Client: The target is a lasso peptide biosynthesis protein from Falsiroseomonas: MILAQARRFLETVWPEWHAERGRPLPAIPSTGTCGRSACFLQRVLAEAGQEARIRHGWFLAPGRPPARHAWVESTGLILDLTADQFGAPPLLGCPAPDARYRPGTDTADPSFQAARAVAVAAIWPRWQAATFLQSGGHPPG

The starting nanobody, numbered sequentially along its chain, is: QVQLQESGGGLVQPGGSLRLSCAASGSTSSILAMGWYRQPPGKQREWVATITSTGKTNYADSVKGRFAISRDNAKNTVYLQMNDLKPEDTAVYYCNAFQKLVLSWGQGTQVTVSS

In silico complex, binder last:
């Protein structure tokens, strides 16, 4: 439930993020959102008590060039809510390592990391309200 | 959805050992990982160990070499063998599982390490 809820919520957010950048909404709305979306998912898991971190690297698919990507790793699992931008399932979970994911450096530009955190903080009260209503006014768990 | 039941907690002296068990029941197909977390008194829940469906194990630094996670797939049960226990290992220990993309938690079992 938690990943499906997070994905459905992000689907309401992605048009706003594209509009902020002055870009038309892409045919696949998750396109270009993997950094912010991974940051959001990491926080969702952390608030649920689940150890998680953001990984950076490449997504590898047959017949496509490697694409720069960000995803979540949680204690040996790969969790990804934006792989549909590459033709993969919109909700993807699998044990690490997985042949579709090539880890790169974990260093990212600090200004990009700060901007991701700000973007996530801005939507966080909406996420809390959405999950609170679905749980009948009680926290999940 | 999977249901998780921990057992094996108790009171033990420093240097002692305990084995925790977590039995998964109900709809147990597609479990990607099972693991252990703990919540020390007055502190946030922290990760201890995880075993994935491929059998790979991962540990927090604070327990490496003292704790061992293992799995009995026939029983859908995960074990945490805890050796050389220390007072700082005192906590409520929770089992969790990722079944496909659903995160589930057990109710917890108390471990108290005290002389």
């Amino acid at each position: 439930m938690i990943l499906a809820q997070a994905r459905r919520f992000l689907e309401t957010v992605w048009p706003e993020w594209h509009a902020e950048r002055g870009r038309p909404l892409p045919a696949i709305p998750s396109t270009g959102t993997c950094g912010r979306s991974a940051c959001f998912l990491q926080r969702v898991l952390a608030e649920a008590g689940q150890e998680a971190r953001i990984r950076h690297g490449w997504f590898l698919a047959p017949g496509r060039p490697p694409a720069r990507h960000a995803w979540v790793e949680s204690t040996g699992l790969i969790l990804d809510l934006t792989a549909d931008q590459f033709g993969a399932p919109p909700l993807l979970g699998c044990p690490a390592p997985d042949a579709r994911y090539r880890p790169g450096t974990d260093t990212a530009d600090p200004s990009f990391q700060a901007a991701r955190a700000v973007a996530v903080a801005a939507i966080w009260p909406r996420w809390q309200a959405a999950t609170f209503l679905q749980s009948g006014g009680h926290p999940p768990g | 959805q999977v249901q998780l039941q921990e057992s094996g907690g108790g009171l033990v002296q420093p240097g002692g050992s305990l084995r925790l068990s977590c039995a998964a029941s109900g709809s147990t197909s597609s479990i990607l990982a099972m693991g252990w977390y703990r919540q020390p008194p007055g502190k946030q829940r922290e990760w201890v160990a995880t075993i994935t469906s491929t059998g790979k194990t991962n540990y927090a630094d604070s327990v490496k070499g003292r704790f061992a996670i293992s799995r009995d797939n026939a029983k859908n049960t995960v074990y945490l063998q805890m050796n050389d226990l220390k007072p700082e290992d005192t906590a409520v220990y929770y089992c969790n599982a990722f079944q496909k993309l659903v995160l589930s938690w057990g109710q917890g079992t108390q471990v108290t390490v005290s002389s």

Consultant: All structures and binding changes here are computed predictions, not observations.

Client: Could A33T+F98L+L103I cost the binder some of its grip on the target?

Consultant: Yes, the predicted grip loosens greatly. In the starting binder, A33 in CDR1 touches target L77, while in CDR3, F98 lies against target L3, Q50, L77 and L79, and L103 meets target Q50. The variant has no reliable modelled placement, so its contacts are unknown and no single substitution can be blamed.

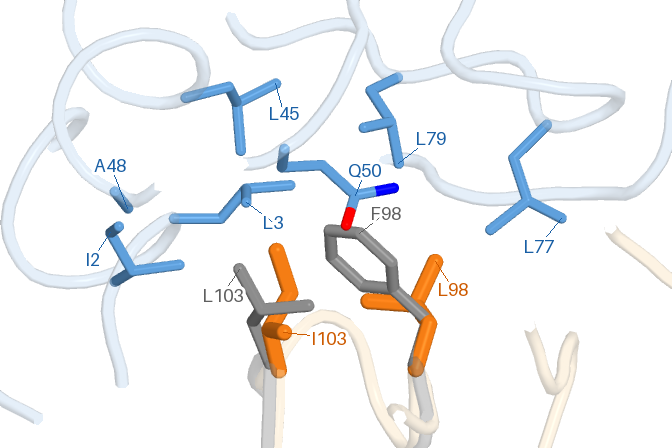
F98L and L103I overlaid on the starting pose near target L3, Q50, L77 and L79, with old side chains gray, new ones orange and target residues blue. Dashes in these pictures mark polar contacts in a single prediction; some don't hold up in repeat predictions, and the text doesn't count them.

Client: Is T52I+F98L+V102E bad news for binding?

Consultant: Yes, the prediction is much worse. In CDR2, I52 adds target L77 and P95 to the threonine's contact with G76, and E102 touches target M1 as valine does. But L98 keeps only target L77, losing L3, Q50 and L79. Both variants so far remove the F98 ring, which suggests that leucine covers this greasy patch poorly.

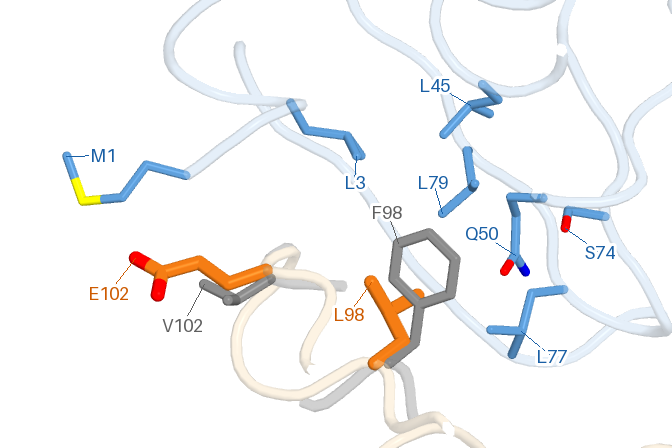
F98L and V102E beside target M1, L3, L77 and L79.

Client: Does binding survive L101F+V102E intact?

Consultant: Yes, and it is predicted to improve, making this the running best. In CDR3, F101 keeps the leucine's contacts with target L3, L91 and L92, and its backbone now hydrogen-bonds to that of target I2 and L3. E102 only grazes target M1, and binder F98 leaves target Q50. A broad ring among leucines is a plausible source of the gain, though the substitutions come together.

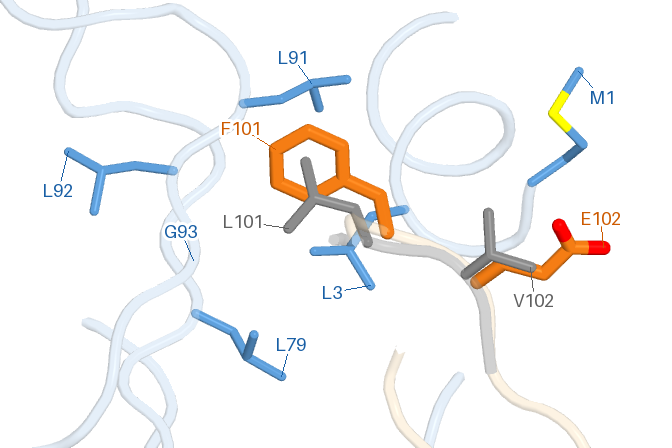
L101F and V102E with target M1, L3, L91 and L92.

Client: If L103F were added, would binding suffer?

Consultant: No, modelled binding would improve, and this becomes the running best. Where leucine meets only target Q50, F103 also reaches L45 on a helix and L77 and L79 on a strand, probably burying more hydrophobic surface. Binder E102 gains a hydrogen bond to the target M1 backbone, and W105 touches target Q50. The gain comes despite binder L32 drawing away from target L77 and G93, and N96 losing its hydrogen bond to target Q50.

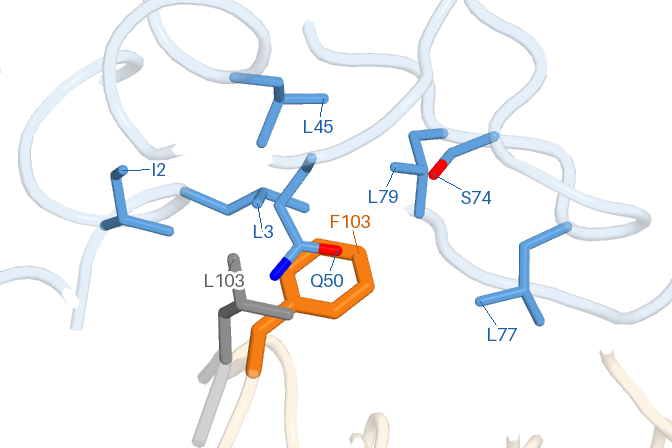
L103F among target L45, Q50, L77 and L79.

Client: Is T50H+K56V+F101W better, worse or the same as the running best?

Consultant: Far worse, by prediction. In CDR2, H50 trades the threonine's hydrogen bond to target T75 for one to the G76 backbone, and binder W47 loses touch with target T75. Position 56 stays at the fringe, near target A96 and P97. W101 keeps the phenylalanine's partners and adds target G93. Either bulkier residue might fit awkwardly, but the contacts do not settle the cause.

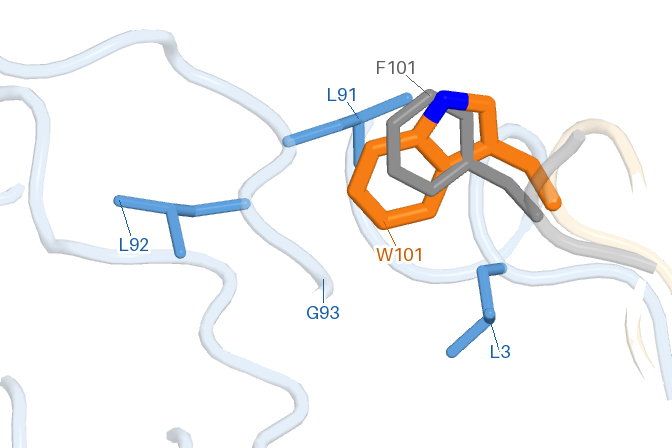
F101W beside target L3, L91, L92 and G93.

Client: How does F98M affect recognition of the target?

Consultant: Predicted recognition suffers. M98 touches target L77 and L79 just as phenylalanine does, and binder F101 even gains target G93, so the contacts alone do not explain it. A flat, rigid ring may fit these leucines better than a flexible chain, which would also agree with the F98L variants.

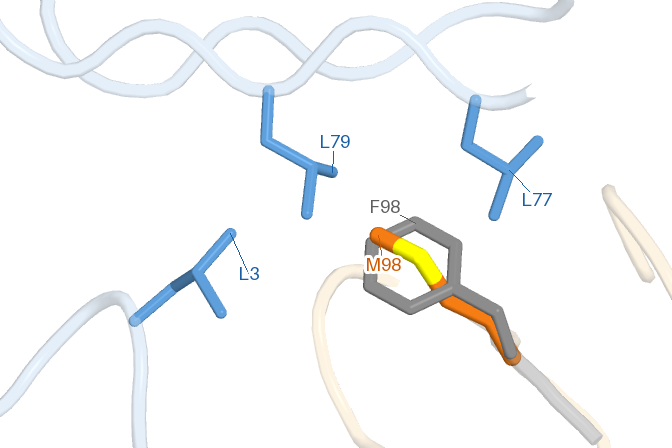
F98M near target L3, L77 and L79.

Client: Could T57I cost the binder some grip?

Consultant: No, the computed grip stays about as before. Neither threonine nor isoleucine at this CDR2 position keeps in contact with the target, so removing the hydroxyl presumably matters little. The running best retains T57.

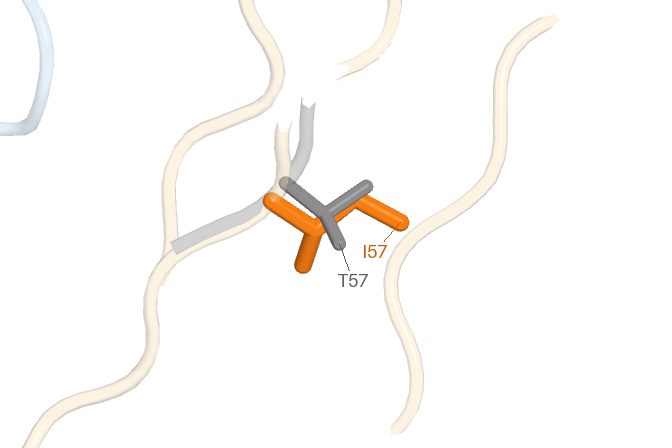
T57I, with no target residue close enough to draw.

Client: Is N96Y+F103L bad news for binding?

Consultant: Yes, very bad news in the model, which cannot place this variant with confidence. F103L undoes the favorable ring against target L45, L77 and L79. N96Y puts a large side chain where asparagine just brushes target Q50, and might add crowding, but its share cannot be separated.

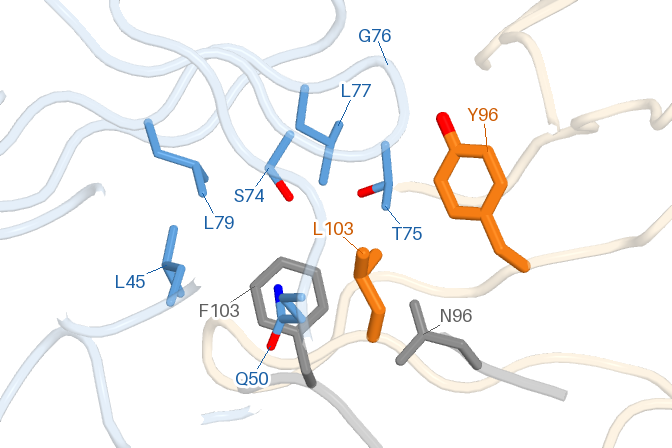
N96Y and F103L near target L45, Q50, L77 and L79.

Client: Does binding survive S30G intact?

Consultant: Yes, it is predicted to be essentially intact. This CDR1 position has no lasting target contact as serine or glycine, and any extra loop flexibility seems unimportant. The running best keeps S30.

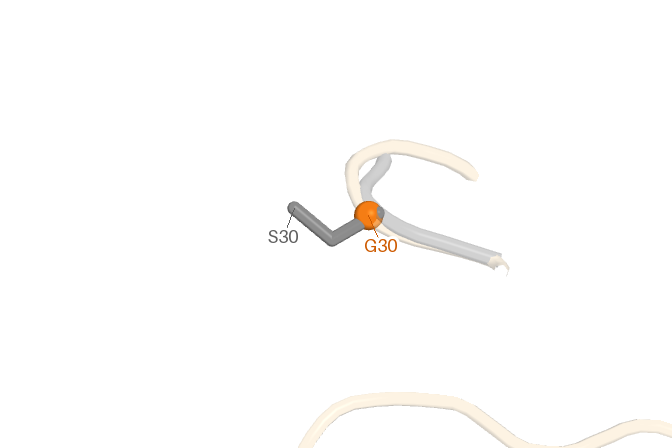
S30G, with no target residue near enough to show.

Client: If E102Y+F103V were made, would binding suffer?

Consultant: Yes, it is expected to suffer badly, with no dependable pose. The variant removes both the glutamate that hydrogen-bonds to the target M1 backbone and the ring spanning target L45, Q50, L77 and L79. Valine is probably too short to replace that ring, although the tyrosine may contribute too.

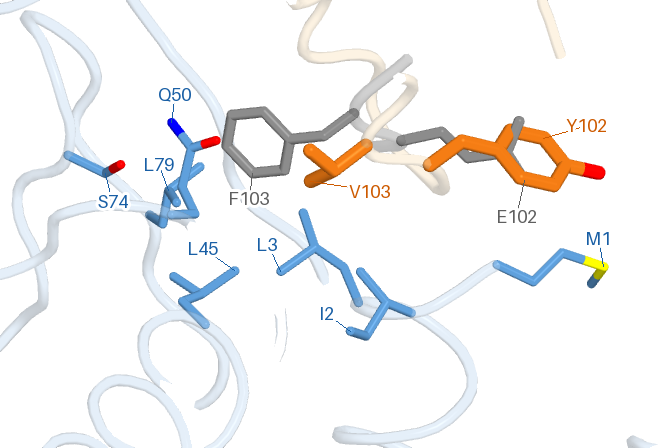
E102Y and F103V near target M1, L45, Q50 and L79.

Client: How does L32N+T52S+F101L compare with the running best?

Consultant: It is predicted to bind less well. N32 settles against target P95, which leucine only grazes, and binder F98 gains target G93. However, S52 keeps target P95 but loses G76, and L101 keeps target L3 and L91 but loses L92. Smaller side chains at 52 and 101 may cover too little surface, though neither is tested alone here.

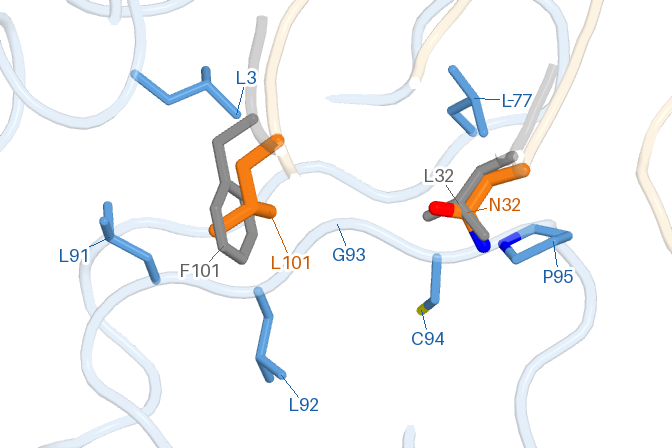
L32N and F101L with target L3, L91, L92 and P95.

Client: What is the effect of F103I on recognition?

Consultant: Modelled recognition suffers severely. I103 touches target I2 and Q50 but gives up L45, L77 and L79. Binder E102 loses its hydrogen bond to target M1, and W105 leaves target Q50, while L32 regains target G93. This single substitution suggests that hydrophobicity is not enough: the site seems to need the ring's reach and shape.

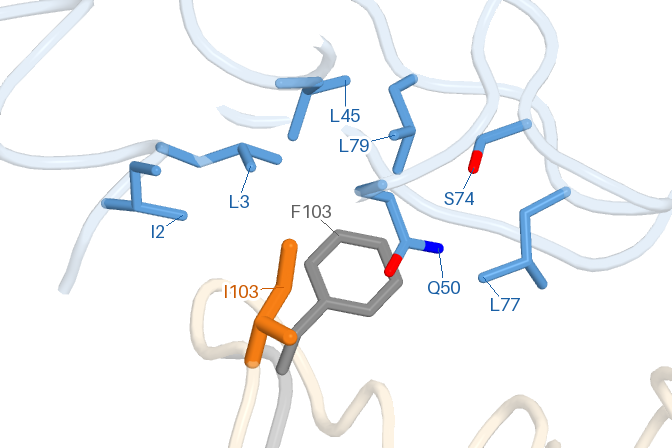
F103I among target I2, L45, Q50, L77 and L79.

Client: Could T50L+F101Y loosen the binder's grip?

Consultant: Yes, the predicted grip is far looser, and no trustworthy pose emerges. Leucine cannot make the threonine's hydrogen bond to target T75, and tyrosine brings a hydroxyl to a ring that sits among target L3, L91 and L92. Either could be costly.

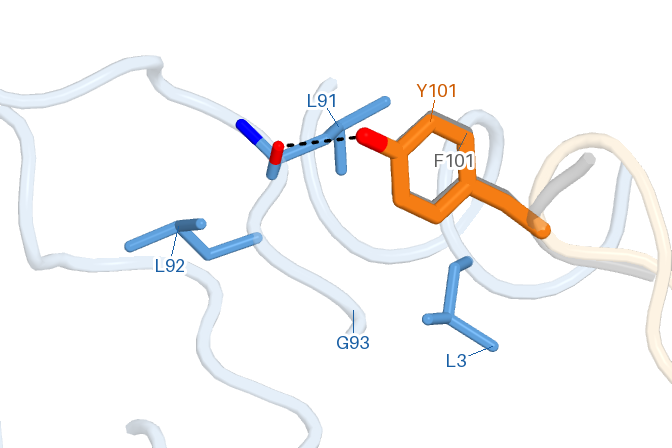
F101Y near target L3, L91, L92 and G93.

Client: Is F101H+F103I bad news for binding?

Consultant: Yes, it is computed to be much worse, and the binder's placement is uncertain. F103I is already damaging alone, so this says little about histidine, although a smaller, polar ring seems a poor partner for target L3, L91 and L92.

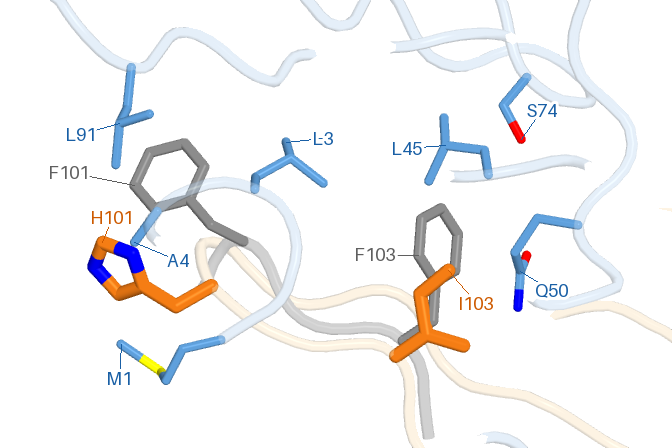
F101H and F103I overlaid on the running best's pose near target L3, L45, Q50 and L91.

Client: Does binding survive F101S intact?

Consultant: No, predicted binding weakens sharply. S101 touches target L91 and hydrogen-bonds to its backbone, but abandons L3 and L92. Farther off, binder Y37 loses its hydrogen bonds to target Q50 and the E51 backbone, and T50 loses its bond to target T75. New contacts from binder L32 to target P95 and F98 to target G93 do not compensate. The ring appears to help seat the whole binder.

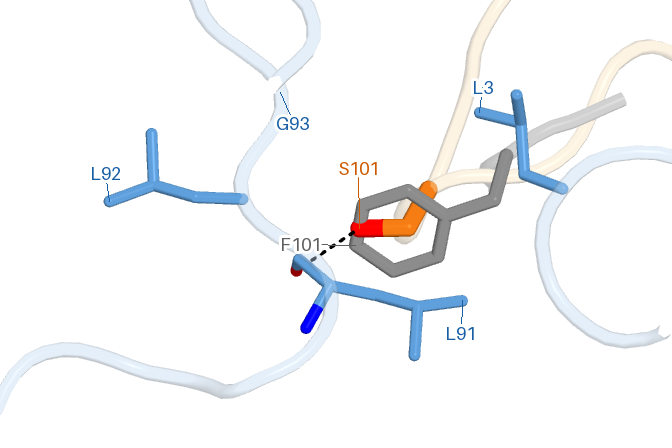
F101S beside target L3, L91 and L92.

Client: If N58S+E102I+F103I were made, would binding suffer?

Consultant: Yes, heavily in the prediction, which offers no convincing pose. In the running best, N58 in CDR2 only skims target T75 and G76, E102 bonds to target M1, and F103 fills the patch around target L45. F103I could account for the loss by itself, leaving the other two unresolved.

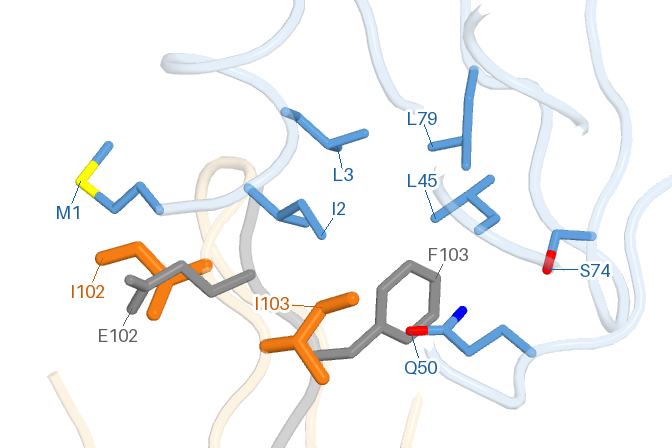
E102I and F103I near target M1, L45, Q50 and L79.

Client: Is E102I alone better, worse or the same as the running best?

Consultant: About the same, by prediction, so E102 stays. Isoleucine still rests against target M1 but cannot hydrogen-bond to its backbone, so that bond seems dispensable or offset by packing. Such tolerance also hints that L101F drives the earlier gain from L101F+V102E.

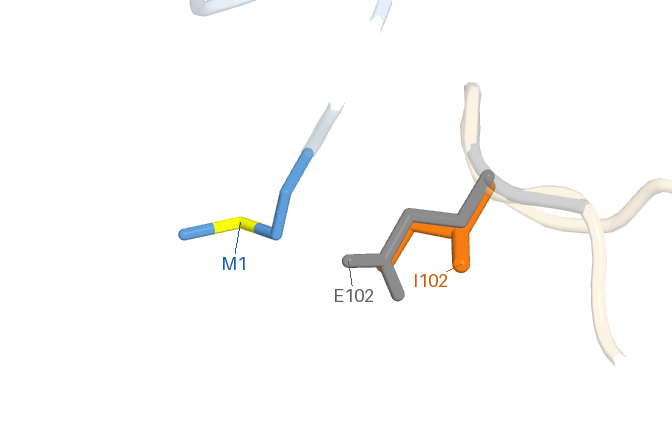
E102I next to target M1.

Client: How does T52L+K56T+T57I affect recognition?

Consultant: Recognition is predicted to improve, giving a new running best. L52 keeps target G76 and P95 and adds L77. T56 drops the lysine's faint contact with target A96 and P97, and I57 stays clear of the target. Binder N58 gains a hydrogen bond to the target T75 backbone, and W105 touches target G49. With T57I neutral alone, extra hydrophobic packing at 52 is the likeliest explanation, though K56T may contribute. I52 makes the same contacts in a much poorer variant, but that one also carries F98L.

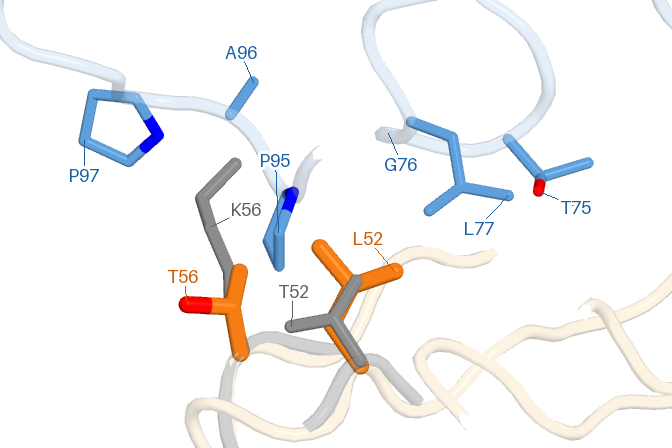
T52L and K56T near target G76, L77, P95, A96 and P97.

Client: Which design is best overall?

Consultant: That one, carrying T52L+K56T+T57I+L101F+V102E+L103F. It has a confidently modelled interface and is predicted to bind far better than the start: QVQLQESGGGLVQPGGSLRLSCAASGSTSSILAMGWYRQPPGKQREWVATILSTGTINYADSVKGRFAISRDNAKNTVYLQMNDLKPEDTAVYYCNAFQKFEFSWGQGTQVTVSS

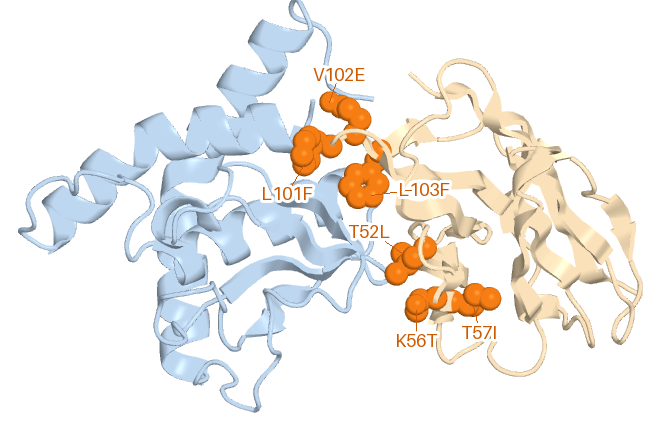
The final complex, with the target pale blue, the binder pale orange and side chains that differ from the start as orange spheres.

Client: What does this target want from a binder?

Consultant: The predictions favor three CDR3 phenylalanines on its leucine-rich surface: F98 against target L3, L77 and L79, F101 against target L3, L91 and L92, and F103 against target L45, Q50, L77 and L79. Less certainly, they favor leucine at binder 52, covering target G76, L77 and P95.

Alongside these, binder Y37 hydrogen-bonds to target Q50 and the E51 backbone, N58 bonds to the target T75 backbone, and W47 and T50 lie against target T75. Binder 102 accepts glutamate or isoleucine, and 30 and 57 tolerate the substitutions tried.

The predictions argue most clearly against giving up a ring, as in F98M, F101S or F103I. Other rings at 101 and larger residues at 50 or 96 also fare badly, though only in combinations. An added hydrogen bond does not appear to repay lost hydrophobic packing.